User: What is the target?

Expert: It is a coil-containing protein from a Pseudomonadota bacterium, possibly just one domain of it.

User: Here is its sequence: MKYLKIDKCEAFNRRVSELAQARSMEPPREQNTLDLLEVMVNGMPQGGFDPATMKKRLRLMDVIEQARTNGMADQVGFEDADFEELKACAKSAKWVMLSADIVALTDEIEAGGSGS

The starting binder is a nanobody, numbered sequentially along its chain: EVQLVESGGGLVQAGGSLGLSCSASGLIFSDNDMGWYRQAPGKQREFVARISPSGSTKYADTVKGRFTISRDNAKNTVYLQMNSLKPEDTAVYYCSSVGRFFFEYWGQGTLVTVSS

Backbone model:
Amino acid sequence: MKYLKIDKCEAFNRRVSELAQARSMEPPREQNTLDLLEVMVNGMPQGGFDPATMKKRLRLMDVIEQARTNGMADQVGFEDADFEELKACAKSAKWVMLSADIVALTDEIEAGGSGS
Amino acid sequence: EVQLVESGGGLVQAGGSLGLSCSASGLIFSDNDMGWYRQAPGKQREFVARISPSGSTKYADTVKGRFTISRDNAKNTVYLQMNSLKPEDTAVYYCSSVGRFFFEYWGQGTLVTVSS
Repeated sequence: MKYLKIDKCEAFNRRVSELAQARSMEPPREQNTLDLLEVMVNGMPQGGFDPATMKKRLRLMDVIEQARTNGMADQVGFEDADFEELKACAKSAKWVMLSADIVALTDEIEAGGSGS
Repeated sequence: EVQLVESGGGLVQAGGSLGLSCSASGLIFSDNDMGWYRQAPGKQREFVARISPSGSTKYADTVKGRFTISRDNAKNTVYLQMNSLKPEDTAVYYCSSVGRFFFEYWGQGTLVTVSS
């Protein structure tokens, strides 16, 4: 099992609020680590999703949603094989904004999270 | 994947009315800022109207008082009611979406022709 801490992503949310204000848009609801992971997992691989990758991504989404349903969780755990797919998601993810929280989460994933 | 599909375009006489709709899939519609843009031949795409997740609206000055944007979150659909149409409203109308991560998506467009 590999674990990632669930943080409030304050720098990310501050940046999103700035972009919304600059566009006279209503700021979106606050995002946390699980929301950023969702973006990484839903990133389209070059050439699209094959069924094997789709199965791996759907398992990752199940783990994220289970952690979201557990409102008391301060971390999310992945089986080791699933965490390897998450590393691939983080490496290939594309973002439209700069954020220290995105970099920090990407670095935590690359480092292998917290082992158990 | 995200799809935005416009419908309702067609030929209408000046002074007439036309309603456009845009069906969205592959996104959490209730979290998205939805909008309409238009592009006349030989011109740049221009903003027409936008509606936030909470229902707050914004209009281009050229359409204020004539056009009304609305949304139905249960149907994942955004609407543009166009009244008092003028020949200069002739354009391809595009549906747009901006989500909580500021990814932007566009429809294929629907042609509106206003005859004098």

Where is the site?

Expert: It spans helical target residues between Phe12 and Val39, the intervening loop from Ser24 to Gln31, and another loop around Val96. All structures and binding effects here come from computation rather than measurement.

User: Does p.Asp31Lys + p.Asp33Thr + p.Ser54Ala in the binder improve recognition of the target?

Expert: No, predicted recognition worsens sharply. In the parent sequence, Asp33 rests against the target's Met25, Ser54 hydrogen-bonds to the target's Glu26, and Asp31 has no stable partner. Alanine lacks serine's hydroxyl, which may matter, but the mutant cannot be placed reliably. The parent sequence stays.

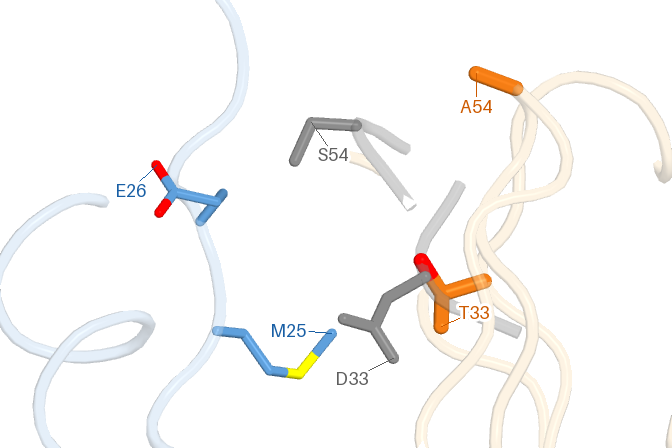
Binder p.Asp33Thr + p.Ser54Ala near Met25 and Glu26, with old side chains gray, new ones orange and target residues blue. In every panel, a dashed line is a polar contact in that particular model; the text counts only contacts that most of the models share.

User: Would you expect p.Asp31Glu + p.Asp33Tyr + p.Gly99Asn to loosen the binder's hold?

Expert: No, the predicted hold tightens. In CDR1, Tyr33 keeps the contact with the target's Met25, extends to Glu26 and hydrogen-bonds to its backbone. Glu31 grazes the target's Arg29, while position 99 still has no lasting contact. Tyrosine's ring and hydroxyl plausibly help, though no mutation is isolated. All three enter the parent sequence.

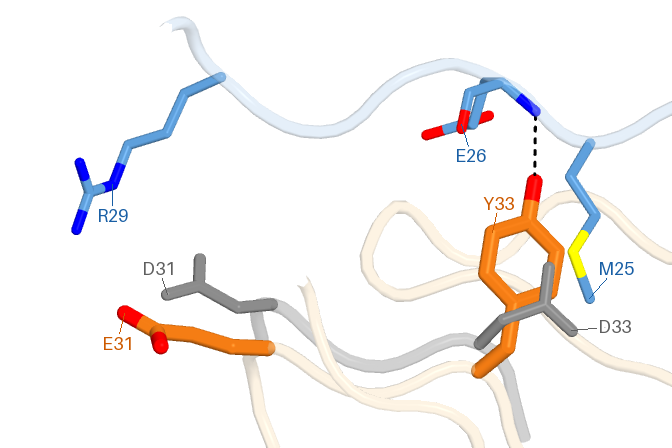
Binder p.Asp33Tyr + p.Asp31Glu beside target Met25, Glu26 and Arg29.

User: Does p.Val98Asp + p.Arg100Gln improve binding, or is it a liability?

Expert: It's a major predicted liability, and is dropped. In CDR3, Val98 lies against the target's Met25, while Arg100 forms salt bridges with the target's Asp35 and Glu38. No dependable bound structure emerges, perhaps because glutamine cannot pair with those charges and aspartate suits a nonpolar neighbour poorly.

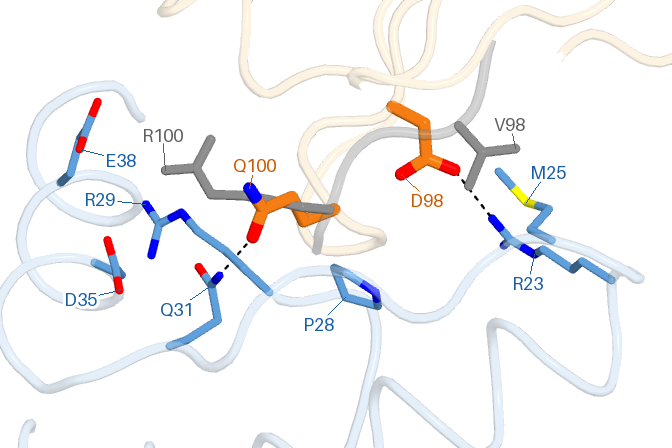
Binder p.Arg100Gln + p.Val98Asp with target Met25, Gln31, Asp35 and Glu38.

User: Does p.Tyr33Phe + p.Phe103Ile confer improved recognition?

Expert: No, modelled recognition is much worse. Phe33 still covers the target's Met25 and Glu26 but has no hydroxyl for the backbone hydrogen bond. In CDR3, Phe103 spans the target's Val39, Lys94, Trp95 and Val96, whereas the smaller isoleucine reaches only Val96. Either loss could contribute, and neither mutation is kept.

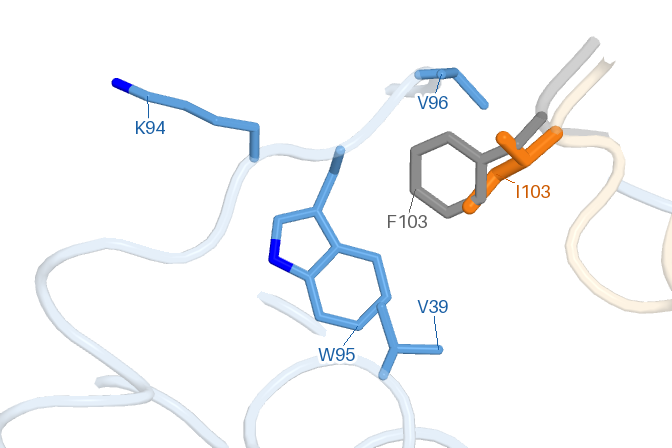
Binder p.Phe103Ile facing target Val39, Lys94, Trp95 and Val96.

User: Would you expect p.Arg50Lys + p.Pro53Ala + p.Val98Ser to loosen the hold?

Expert: Yes, it loosens in the prediction. In CDR2, Arg50 hydrogen-bonds to the target backbone at Arg23 and Ser24; lysine, with its single amino group, keeps only the Arg23 bond. Ala53 loses proline's light touch on the target's Glu26, and Ser98 only brushes the target's Met25. These losses may add up, and the parent sequence stands.

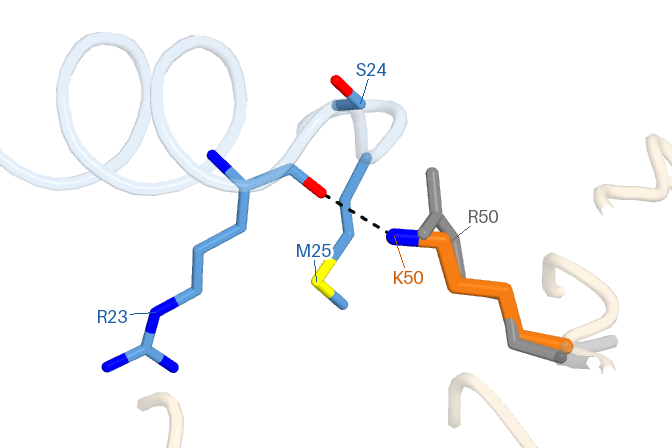
Binder p.Arg50Lys alongside target Arg23, Ser24 and Met25.

User: Does p.Tyr33Asp + p.Phe101Tyr help binding, or is it a liability?

Expert: It's a predicted liability. In CDR3, Tyr101 keeps phenylalanine's contacts with the target's Phe12, Gln31, Asp35 and Val39, adding hydrogen bonds to Gln31 and the Asp35 backbone. Asp33, however, gives up the target's Glu26 and retains only Met25. That loss may outweigh the new bonds, but Tyr101 alone is untested. Both are set aside.

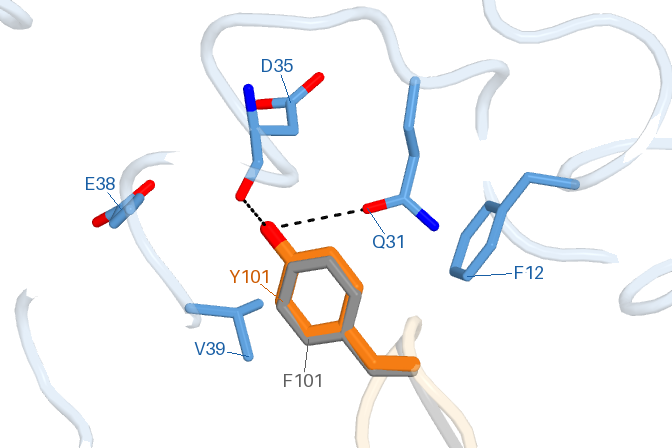
Binder p.Phe101Tyr among target Phe12, Gln31, Asp35 and Val39.

User: Is recognition improved by p.Tyr33Trp + p.Ser52Trp?

Expert: No, predicted recognition falls steeply, so the parent sequence remains. Tyr33 and the small CDR2 residue Ser52 both hydrogen-bond to the target's Glu26. Two bulky indole rings might crowd that loop, although the mutant has no trustworthy pose to confirm it.

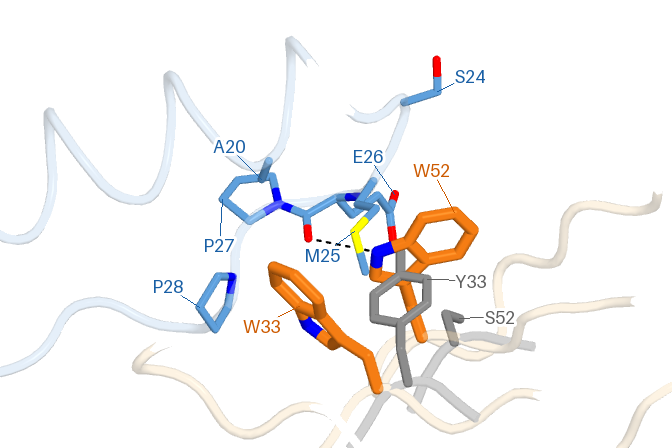
Binder p.Tyr33Trp + p.Ser52Trp at the target loop from Ser24 to Pro28.

User: Would you expect p.Phe102Val + p.Glu104Gln to loosen the hold?

Expert: Yes, the modelled hold loosens greatly. In CDR3, Val102 keeps phenylalanine's contacts with the target's Val16, Leu19 and Ala20, even adding Arg23 and Pro28. But neutral Gln104 loses the salt bridge to the target's Arg23. Elsewhere, binder Ser52 and Ser54 lose hydrogen bonds to Glu26, and Arg100 its bridge to Asp35. The new contacts apparently cannot compensate, and neither mutation stays.

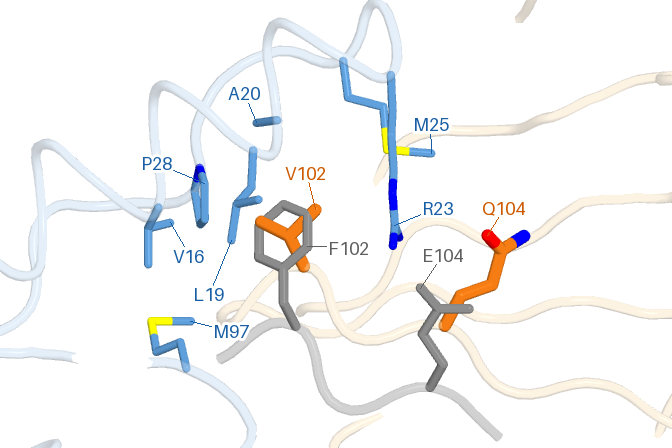
Binder p.Phe102Val + p.Glu104Gln near target Val16, Leu19, Ala20 and Arg23.

User: Is p.Ser52Arg + p.Phe102Glu an improvement or a liability?

Expert: It's a severe predicted liability, and is discarded. Phe102 sits on the target's nonpolar Val16, Leu19 and Ala20, where burying a carboxylate would probably be costly. Arginine could in principle pair with the target's Glu26, but may be too long for Ser52's place. The mutant's position is too uncertain to tell.

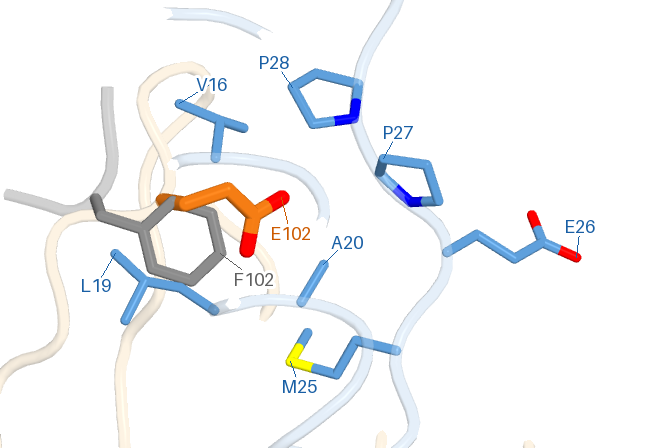
Binder p.Phe102Glu against target Val16, Leu19 and Ala20.

User: Does p.Tyr33His + p.Arg100Phe confer better recognition?

Expert: No, computed recognition is far poorer, with no convincing bound arrangement. Phenylalanine cannot reproduce Arg100's salt bridges to the target's Asp35 and Glu38, and histidine may fall short of the target's Glu26 backbone, which Tyr33 reaches. The parent sequence is unchanged.

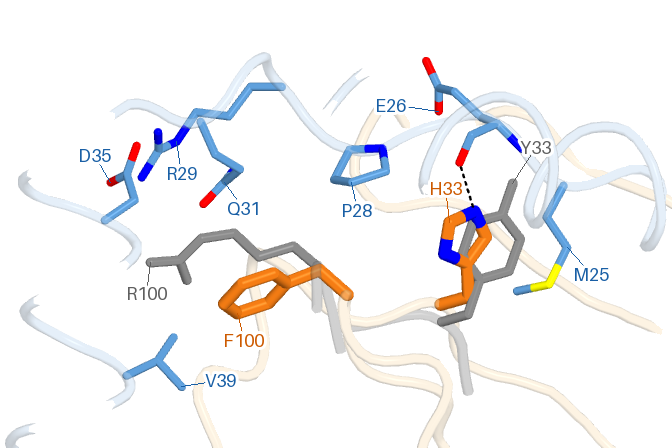
Binder p.Arg100Phe + p.Tyr33His with target Met25, Glu26, Gln31 and Asp35.

User: Would you expect p.Ile28Thr + p.Ser52Gly to loosen the hold?

Expert: No, it is predicted to tighten. In CDR1, Thr28 loses isoleucine's faint contact with the target's Glu38, and Gly52 gives up serine's hydrogen bond to the target's Glu26. Yet binder Pro53 now packs against Glu26, and Ser54 regains a backbone hydrogen bond to it. Glycine may let CDR2 settle closer, though Thr28 could also contribute. Both join the parent sequence.

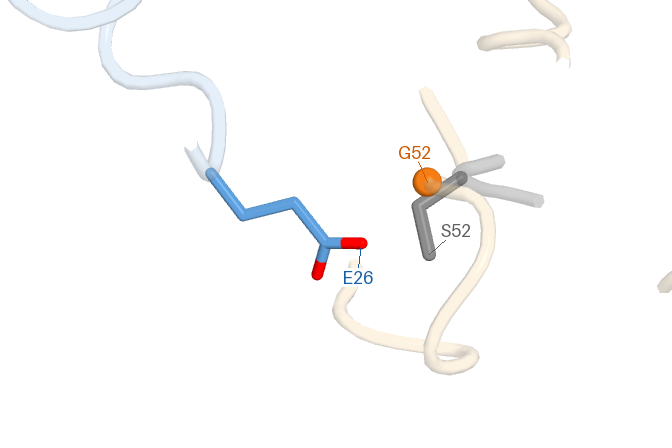
Binder p.Ser52Gly next to target Glu26.

User: Does p.Tyr33Met + p.Lys58Glu improve binding, or is it a liability?

Expert: It's a liability in the prediction, and is not retained. Met33 preserves packing on the target's Met25 and Glu26 but lacks the backbone hydrogen bond. In CDR2, Lys58 touches and hydrogen-bonds to the target's Ser24, whereas the shorter, acidic Glu58 finds no steady partner. Losing both polar links probably explains the decline.

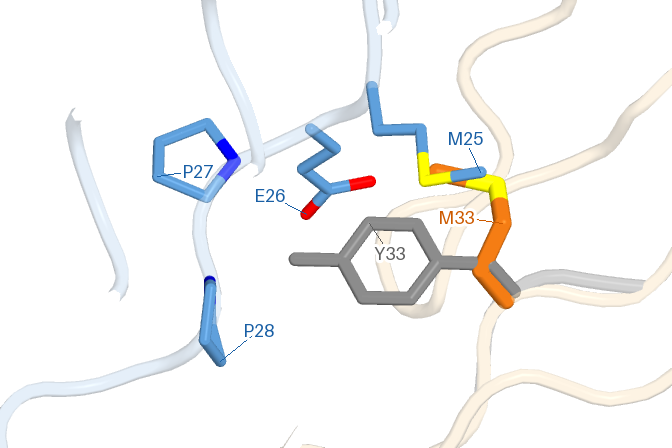
Binder p.Tyr33Met over target Met25, Glu26, Pro27 and Pro28.

User: Does p.Tyr33Asp + p.Val98Ala improve recognition?

Expert: No, predicted recognition worsens greatly. Asp33 again touches only the target's Met25, leaving Glu26, and Ala98 scarcely reaches Met25, where valine packs. Binder Phe102 picks up the target's Arg23 and Met97, but that seemingly cannot offset two smaller side chains against the loop. The parent sequence stays.

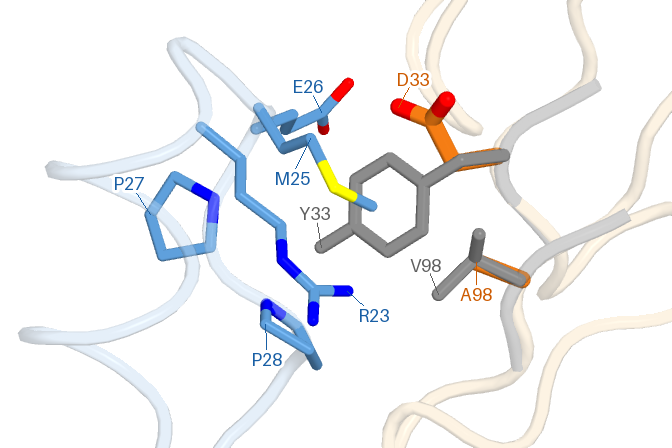
Binder p.Tyr33Asp + p.Val98Ala around target Met25 and Glu26.

User: Would you expect p.Tyr33Asp + p.Ser54Asp to loosen the hold?

Expert: Yes, the computed hold loosens drastically. Asp33 forfeits tyrosine's contacts with the target's Glu26, and Asp54 replaces serine's hydrogen bonds with a negative charge beside that same glutamate. Binder Pro53 and Ser56 lose their Glu26 contacts too, which suggests repulsion. Neither mutation is carried forward.

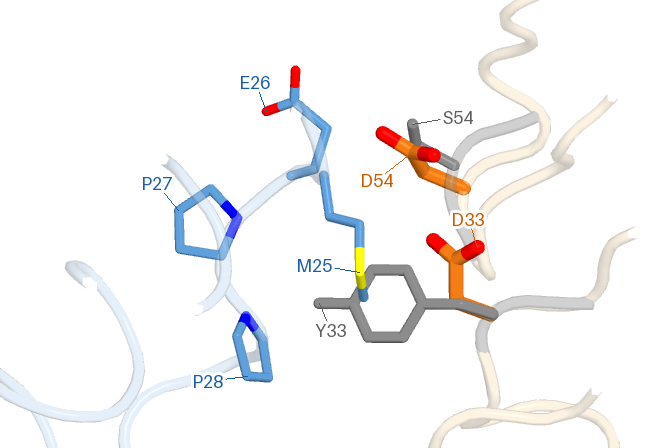
Binder p.Tyr33Asp + p.Ser54Asp by target Met25, Glu26, Pro27 and Pro28.

User: Does p.Val98Trp + p.Glu104Gln improve binding, or is it a liability?

Expert: It's a large predicted liability, so the parent sequence stands. Trp98 keeps valine's contact with the target's Met25 and adds Arg23, but Gln104 loses the salt bridge to Arg23. Both mutants containing Gln104 fare badly, which points toward the missing charge, although tryptophan's bulk may also hurt.

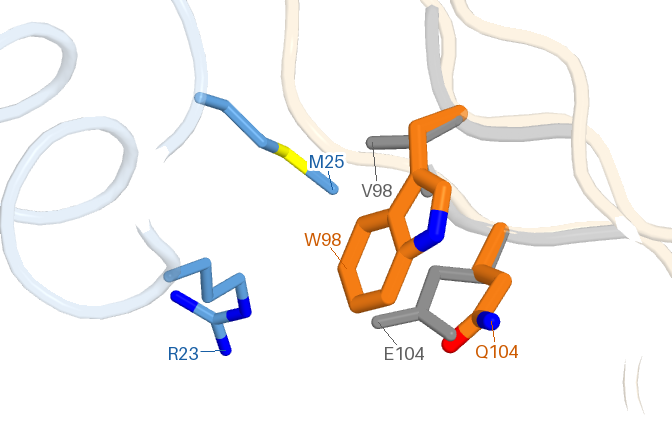
Binder p.Val98Trp + p.Glu104Gln near target Arg23 and Met25.

User: Does p.Arg50Tyr + p.Lys58Arg confer improved recognition?

Expert: Yes, predicted recognition improves. Arg50 hydrogen-bonds to the target's Arg23 backbone but puts two positive charges close together. Neutral Tyr50 removes that pairing, still packs on the target's Met25 and bonds to the Glu26 backbone. Arg58 trades lysine's hydrogen bond to the target's Ser24 for one to the Arg23 backbone, while still touching Ser24. The mutations may complement each other, and both are kept.

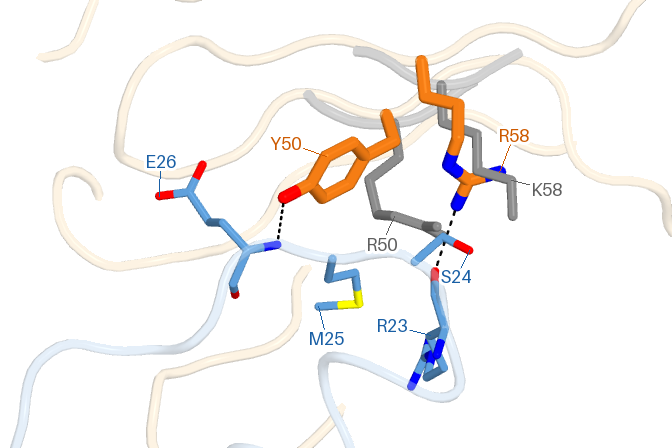
Binder p.Arg50Tyr + p.Lys58Arg along target Arg23, Ser24, Met25 and Glu26.

User: Which design is best overall?

Expert: That last mutant, which has a confidently modelled interface and far better predicted binding than the start. It carries p.Ile28Thr + p.Asp31Glu + p.Asp33Tyr + p.Arg50Tyr + p.Ser52Gly + p.Lys58Arg + p.Gly99Asn.

Its sequence is: EVQLVESGGGLVQAGGSLGLSCSASGLTFSENYMGWYRQAPGKQREFVAYIGPSGSTRYADTVKGRFTISRDNAKNTVYLQMNSLKPEDTAVYYCSSVNRFFFEYWGQGTLVTVSS

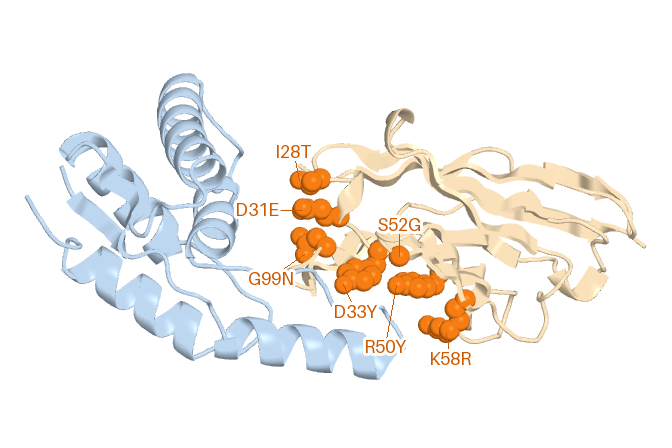
The final complex, with the target pale blue, the binder pale orange and side chains that differ from the start as orange spheres.

User: What does this target want from a binder?

Expert: The predictions favor close coverage of the target's Met25 and Glu26. Binder tyrosines at 33 and 50 combine packing with hydrogen bonds to the Glu26 backbone, while Val98 rests on Met25. Gly52 may leave room for Pro53, Ser54 and Ser56 to meet Glu26, and Arg58 reaches the target's Arg23 backbone.

They also favor aromatic rings at binder positions 101 to 103, covering the target's nonpolar helical residues and Val96. Opposite charges complete the interface: binder Arg100 with target Asp35 and Glu38, Glu104 with Arg23, and Glu31 with Arg29.

Because the mutations come in groups, individual effects remain inferences. Still, the predictions argue against replacing Tyr33, adding bulk at 52, placing acids at 54 or 102, shrinking 98 or 103, and neutralizing 100 or 104.